# Reading the surface of Jag/EloR, one side chain at a time

An arginine sits in a loop between helices of our target, the RNA-binding cell elongation regulator Jag/EloR from Heyndrickxia. Nearby lie hydrophobic side chains and an exposed strand edge. What does such a surface ask of a 63-residue minibinder?

The target, possibly one domain of the protein: MKEVTATGQSVEEAVEVALGKLNVTKERIEYQIIDEGKKGLFGIFGSRPAIVHVQLKPDPIEEAKIYLLEIVKQMGIDAKIEVKIEGNTAEFKLSGEKMALLIGKRGQTLNSLQLLTQLIANRVNFIIA

The starting binder: PPLEFFFRFKKNGKSALAFSYNGTMYPIYGYDDDDEEEEEVSEEERERRYDLMDELLEEELAQ

Every structure and binding outcome here comes from computation, with nothing measured at the bench.

The binder's first strand pairs with the target's strand edge, while its helix meets that arginine, Arg106. Each round mutates the best binder so far, called the reference.

## Round 1

Take tryptophan in place of Phe5, tyrosine in place of Gly13 and threonine in place of Ser15. Phe5 nestles among the target's Leu94, Met99, Leu102, Ile103 and Leu110; Gly13 and Ser15 hydrogen-bond to its Gln118 and Gln114, respectively. Is predicted binding better or worse?

Far worse, and no reliable placement emerges. Each mutation adds bulk, so crowding is plausible, but we cannot single one out.

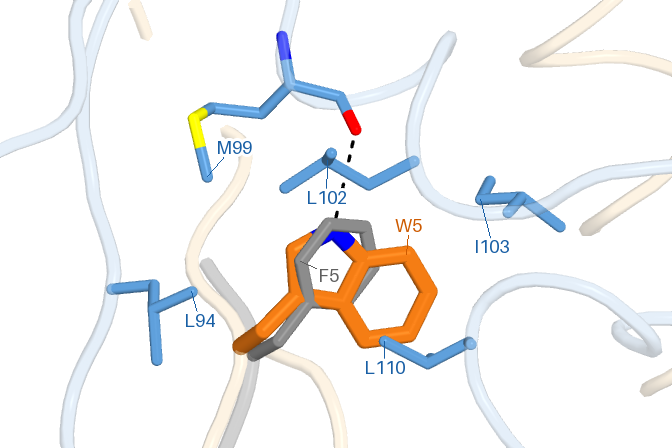
Tryptophan (orange) in place of Phe5 (gray), with the target's Leu94, Met99, Leu102, Ile103 and Leu110 (blue). In every panel, a dashed line is a polar contact in that particular model; some don't hold up in repeat predictions, and the text doesn't count them.

## Round 2

Does histidine in place of Glu4, which rests against the target's Ser95, strengthen predicted binding?

No, it stays about the same. Histidine also reaches the target's Lys93, but this exposed contact apparently adds little.

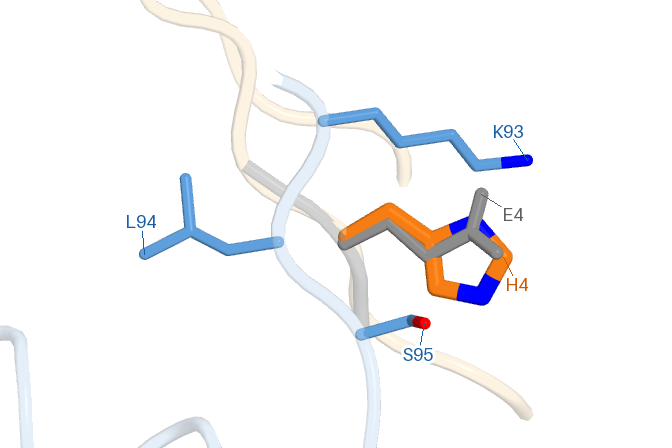
Histidine in place of Glu4, beside the target's Lys93, Leu94 and Ser95.

## Round 3

Consider glutamine in place of Phe5, glutamine in place of Glu58 and arginine in place of Glu60. Phe5 fills the hydrophobic patch, Glu58 has no lasting partner, and Glu60 meets the target's Lys98, Ala100 and Leu101. Would this disrupt binding?

Yes, severely in the prediction, which finds no dependable arrangement. A polar amide among leucines and a positive charge near Lys98 are both suspects.

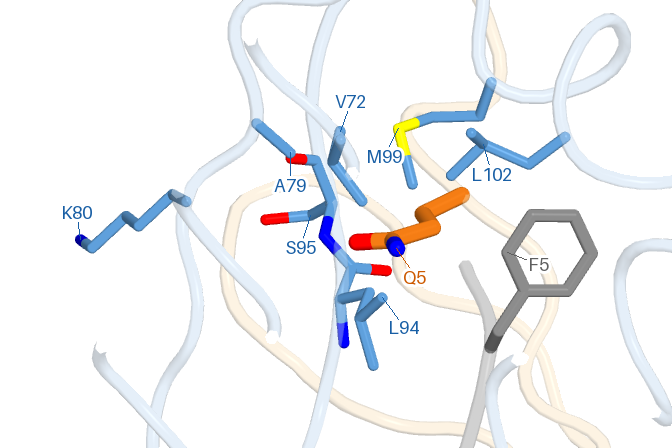
Glutamine in place of Phe5, overlaid on the earlier pose, near the target's Leu94, Met99 and Leu102.

## Round 4

Now try phenylalanine in place of Glu4, the neighbor of the target's Ser95. Should we expect better or worse binding?

Neither; the prediction is about level. Like histidine, the ring touches the target's Lys93 and Ser95, suggesting a position indifferent to these changes in chemistry.

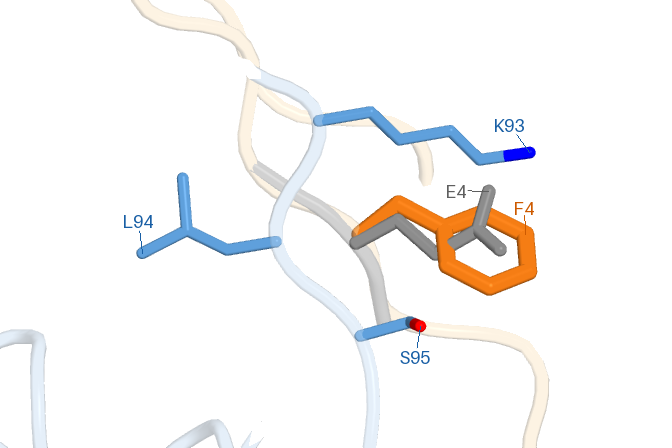
Phenylalanine in place of Glu4, beside the target's Lys93, Leu94 and Ser95.

## Round 5

Put proline in place of Ala16, glutamine in place of Leu17 and histidine in place of Tyr29. Ala16 grazes the target's Gln114, Leu17 leans on its Leu110, and Tyr29 hydrogen-bonds to its Asn111 and Gln114. Does this strengthen binding?

No, predicted binding is far weaker. Gln17 meets Gln114 instead of Leu110, and His29 only brushes Asn111. Those losses could be responsible, as could proline, which lacks the backbone hydrogen that strands use for pairing.

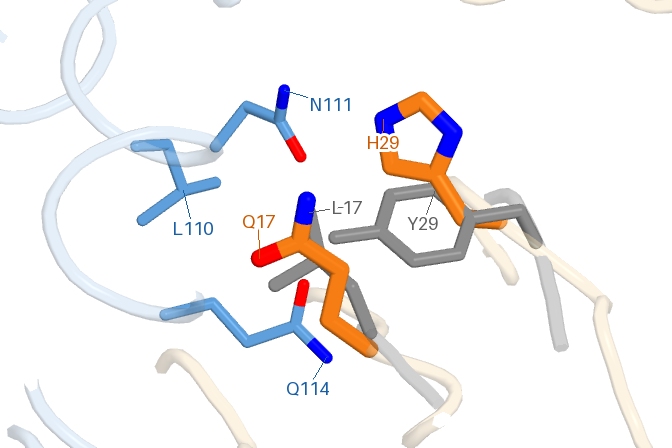
Glutamine in place of Leu17 and histidine in place of Tyr29, with the target's Leu110, Asn111 and Gln114.

## Round 6

Would tyrosine in place of Glu58, a helix residue without a steady target partner, disrupt binding?

No, predicted binding looks undisturbed. The tyrosine finds no partner either, so its larger surface presumably goes unused.

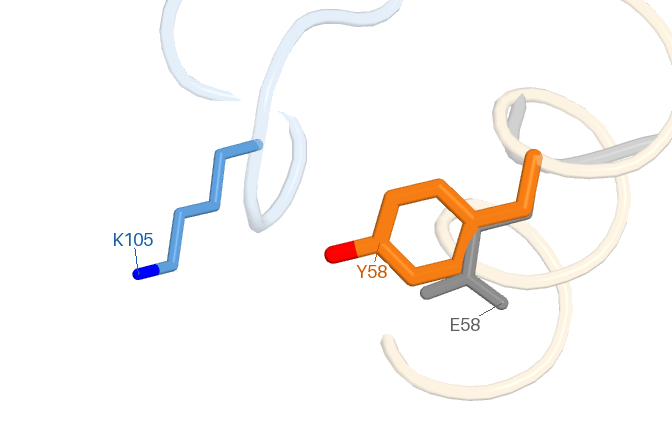
Tyrosine in place of Glu58, with the target's Lys105.

## Round 7

Next comes aspartate in place of Glu43, another helix residue with no lasting hold on the target. Is the variant better or worse?

Neither, by the prediction. Aspartate keeps the charge and likewise stays clear of the interface.

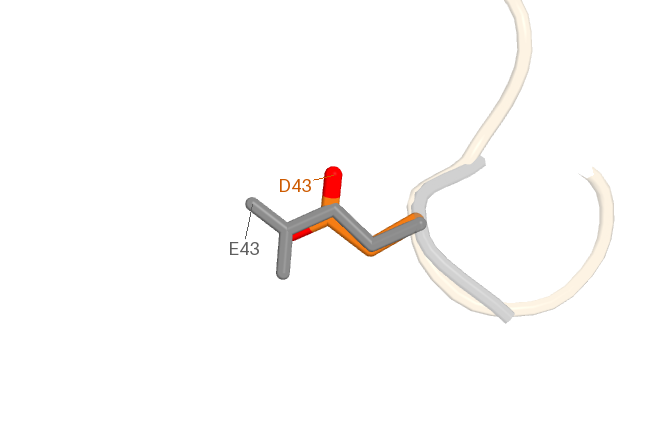
Aspartate in place of Glu43, with no target residue near enough to show.

## Round 8

Does aspartate in place of Glu60, which lies against the target's Lys98, Ala100 and Leu101, strengthen binding?

No, predicted binding gets weaker. Only the Ala100 contact survives. The charge is unchanged, so the missing methylene group probably costs the reach this spot requires.

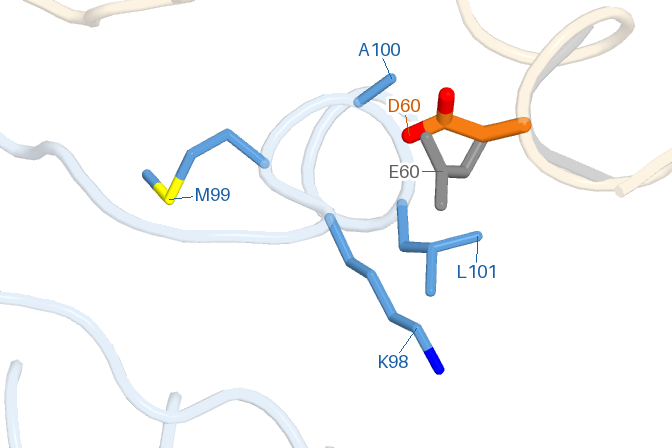
Aspartate in place of Glu60, with the target's Lys98, Ala100 and Leu101.

## Round 9

Arg8 forms a salt bridge with the target's Glu91. Would isoleucine in place of Arg8 disrupt binding?

No, the prediction holds about steady. The bridge goes, but isoleucine still touches Glu91. Exposed charge pairs often contribute little because water competes for them, and isoleucine suits a strand.

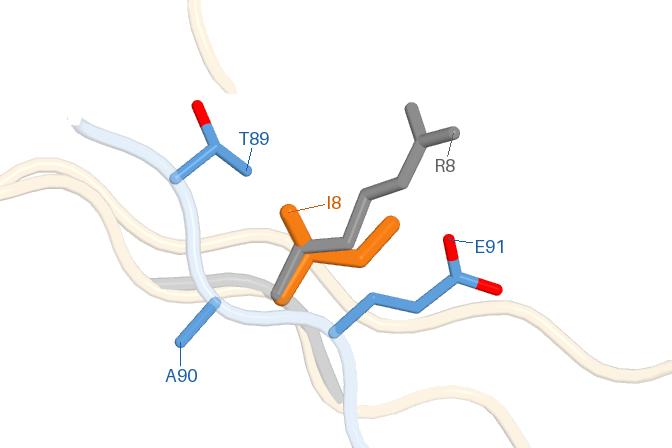
Isoleucine in place of Arg8, beside the target's Thr89, Ala90 and Glu91.

## Round 10

Combine proline in place of Ser15, phenylalanine in place of Tyr29 and leucine in place of Glu60. Ser15 and Tyr29 hydrogen-bond to the target's Gln114, Tyr29 also to its Asn111, and Glu60 spans its Lys98, Ala100 and Leu101. Better or worse?

Predicted binding drops steeply. Pro15 touches Gln114 and Gln118 without the hydrogen bond, Phe29 just skims Asn111, and Leu60 keeps only Ala100. Missing hydroxyls, a distorted strand and shorter reach could each contribute.

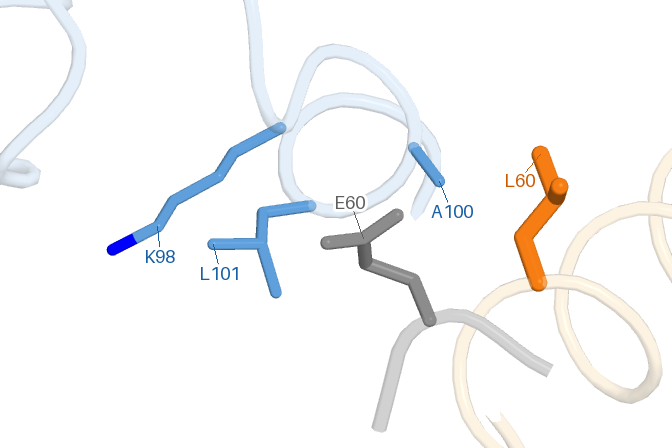
Leucine in place of Glu60, with the target's Lys98, Ala100 and Leu101.

## Round 11

Does isoleucine in place of Met53, which presses against the target's Ile103, strengthen binding?

No, it is predicted to weaken. Ile53 still meets Ile103, but farther along the binder's helix, Glu60 and Leu61 lose the target's Leu101, and Glu60 also loses Lys98. A stiff, branched side chain may seat the helix differently than flexible methionine does.

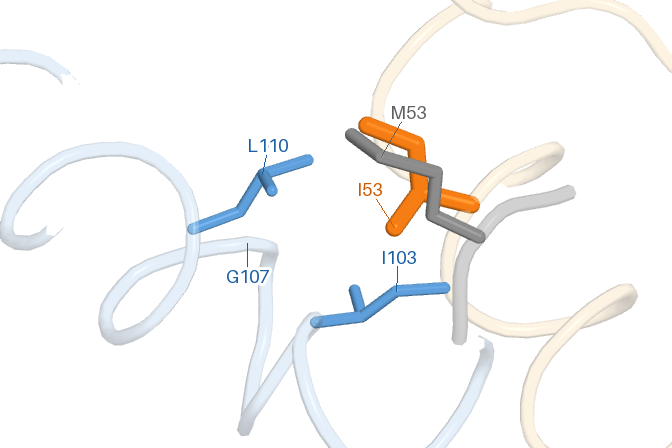
Isoleucine in place of Met53, with the target's Ile103, Gly107 and Leu110.

## Round 12

Would tyrosine in place of Leu57, which touches the target's Leu101 and Gly104, disrupt binding?

No, it enhances predicted binding, and this variant becomes the reference. Tyrosine keeps those partners and adds the target's Ile103 and Lys105. Glycine has no side chain, which may let a broad ring lie close along the loop.

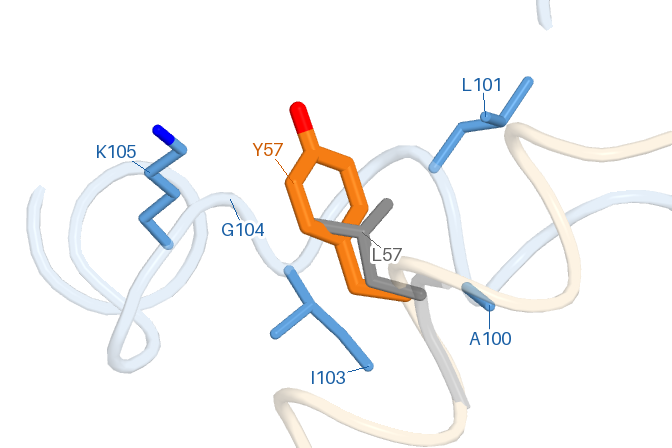
Tyrosine in place of Leu57, with the target's Leu101, Ile103, Gly104 and Lys105.

## Round 13

Take threonine in place of Pro27, tyrosine in place of Glu38 and asparagine in place of Arg49. None of the original residues steadily touches the target. Is predicted binding better or worse?

Better, and all three mutations enter the reference. Tyr38 only grazes the target's Glu91, Thr27 and Asn49 remain without partners, and the binder's Tyr29 even loses its hydrogen bond to the target's Gln114. The contacts do not explain this gain, and no single mutation can claim it.

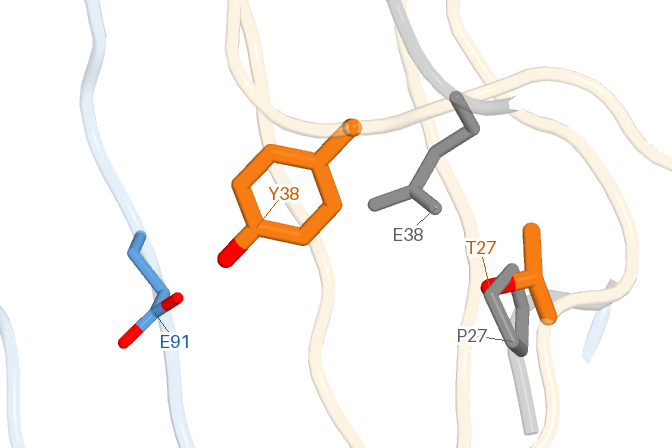
Tyrosine in place of Glu38 and threonine in place of Pro27, with the old binder overlaid on the new pose, and the target's Glu91.

## Round 14

Try leucine in place of Phe5, tyrosine in place of Phe9 and glutamine in place of Glu47. Phe5 occupies the hydrophobic patch, Phe9 meets the target's Phe92, Gln114, Thr117 and Gln118, and Glu47 forms a salt bridge with its Arg106. Does this strengthen binding?

No, predicted binding stays about the same, so the reference stands. Leu5 keeps its backbone bond to Leu94 and contacts with Leu102 and Leu110. Tyr9 adds a hydrogen bond to the backbone of Gln114, and Gln47 hydrogen-bonds to Arg106. Each preserves some of the old chemistry, though gains and losses may cancel.

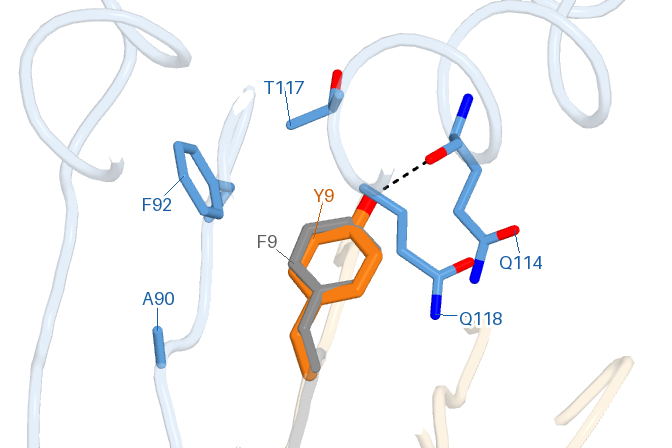
Tyrosine in place of Phe9, with the target's Phe92, Gln114, Thr117 and Gln118.

## Round 15

Tyr57 covers the target's Leu101, Ile103, Gly104 and Lys105. Would leucine in place of Tyr57 disrupt binding?

No, predicted binding looks undisturbed, and the reference keeps tyrosine. Leucine gives up Ile103 and Lys105, while the binder's Leu61 regains the target's Leu101, perhaps compensating. The ring's earlier advantage may therefore depend on the surrounding sequence.

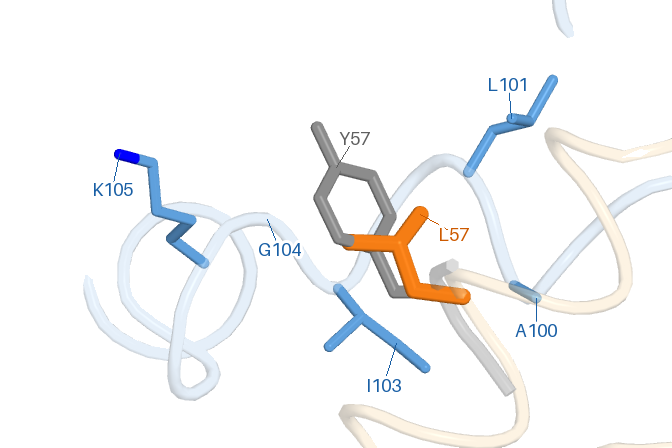
Leucine in place of Tyr57, with the target's Leu101, Ile103, Gly104 and Lys105.

## Round 16

Consider serine in place of Leu3, which sits against the target's Met99 and Ala100. Should we expect better or worse binding?

Far worse, says the prediction. Serine makes only glancing contacts, and the binder's Glu4 loses the target's Ser95, while Ala16 loses its backbone bond to the target's Gln114. Leucine probably anchors this end of the strand with hydrophobic bulk that serine cannot supply.

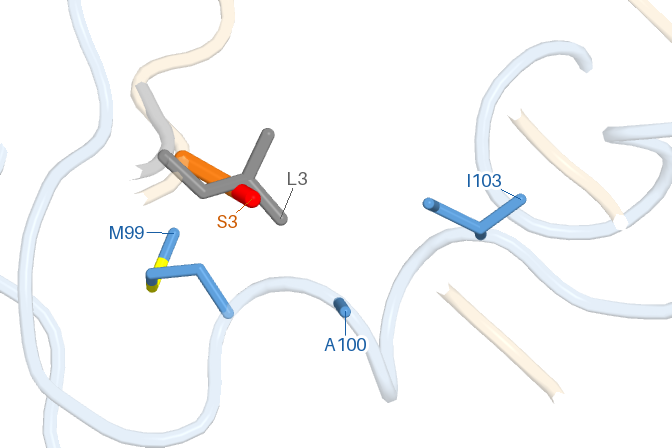
Serine in place of Leu3, with the target's Met99, Ala100 and Ile103.

## Round 17

Does arginine in place of Lys10, which lightly brushes the target's Asn88, Thr89, Asn122 and Phe126, strengthen binding?

No, predicted binding is about the same. Arginine's contacts are similarly faint, as we might expect when one long, positive side chain replaces another at the rim.

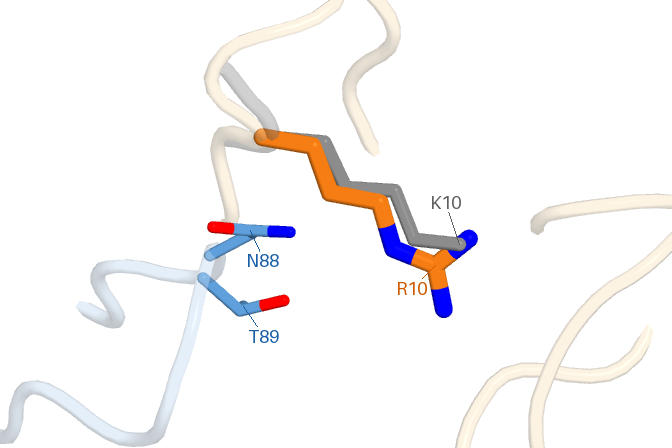
Arginine in place of Lys10, beside the target's Asn88 and Thr89.

## What does this target want?

The best design comes from round 13 and carries Thr27, Tyr38, Asn49 and Tyr57. Its modelled interface is confident, and it is predicted to bind better than the starting binder.

Its sequence: PPLEFFFRFKKNGKSALAFSYNGTMYTIYGYDDDDEEYEEVSEEERERNYDLMDELYEEELAQ

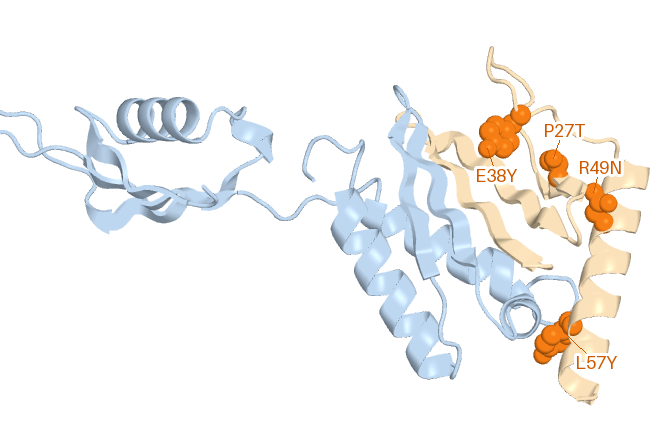
The final complex, with the target pale blue, the binder pale orange and the side chains changed from the start as orange spheres.

The predictions favor a binder strand whose backbone pairs with the target's Asn88, Ala90, Phe92 and Leu94, presenting hydrophobic side chains at positions 3, 5, 7 and 9. Leu3 has the clearest individual support, while Phe7 is never varied. Within combinations, leucine is tolerated at 5 and tyrosine at 9; variants with tryptophan or glutamine at 5 fare badly. Binder positions 4, 8, 10, 43 and 58 accept the mutations tried.

On the binder's helix, the predictions favor methionine over isoleucine at 53, tyrosine or leucine at 57, and glutamate's reach at 60. Glu47, Asp51 and Asp54 surround the target's Arg106 with negative charge, although a variant with Gln47 holds its own.

What should we avoid? The predictions argue against a small polar residue at binder position 3 and a shortened side chain at 60. More tentatively, since these come only in combinations, they discourage proline in the binder's second strand and the loss of Leu17 or Tyr29.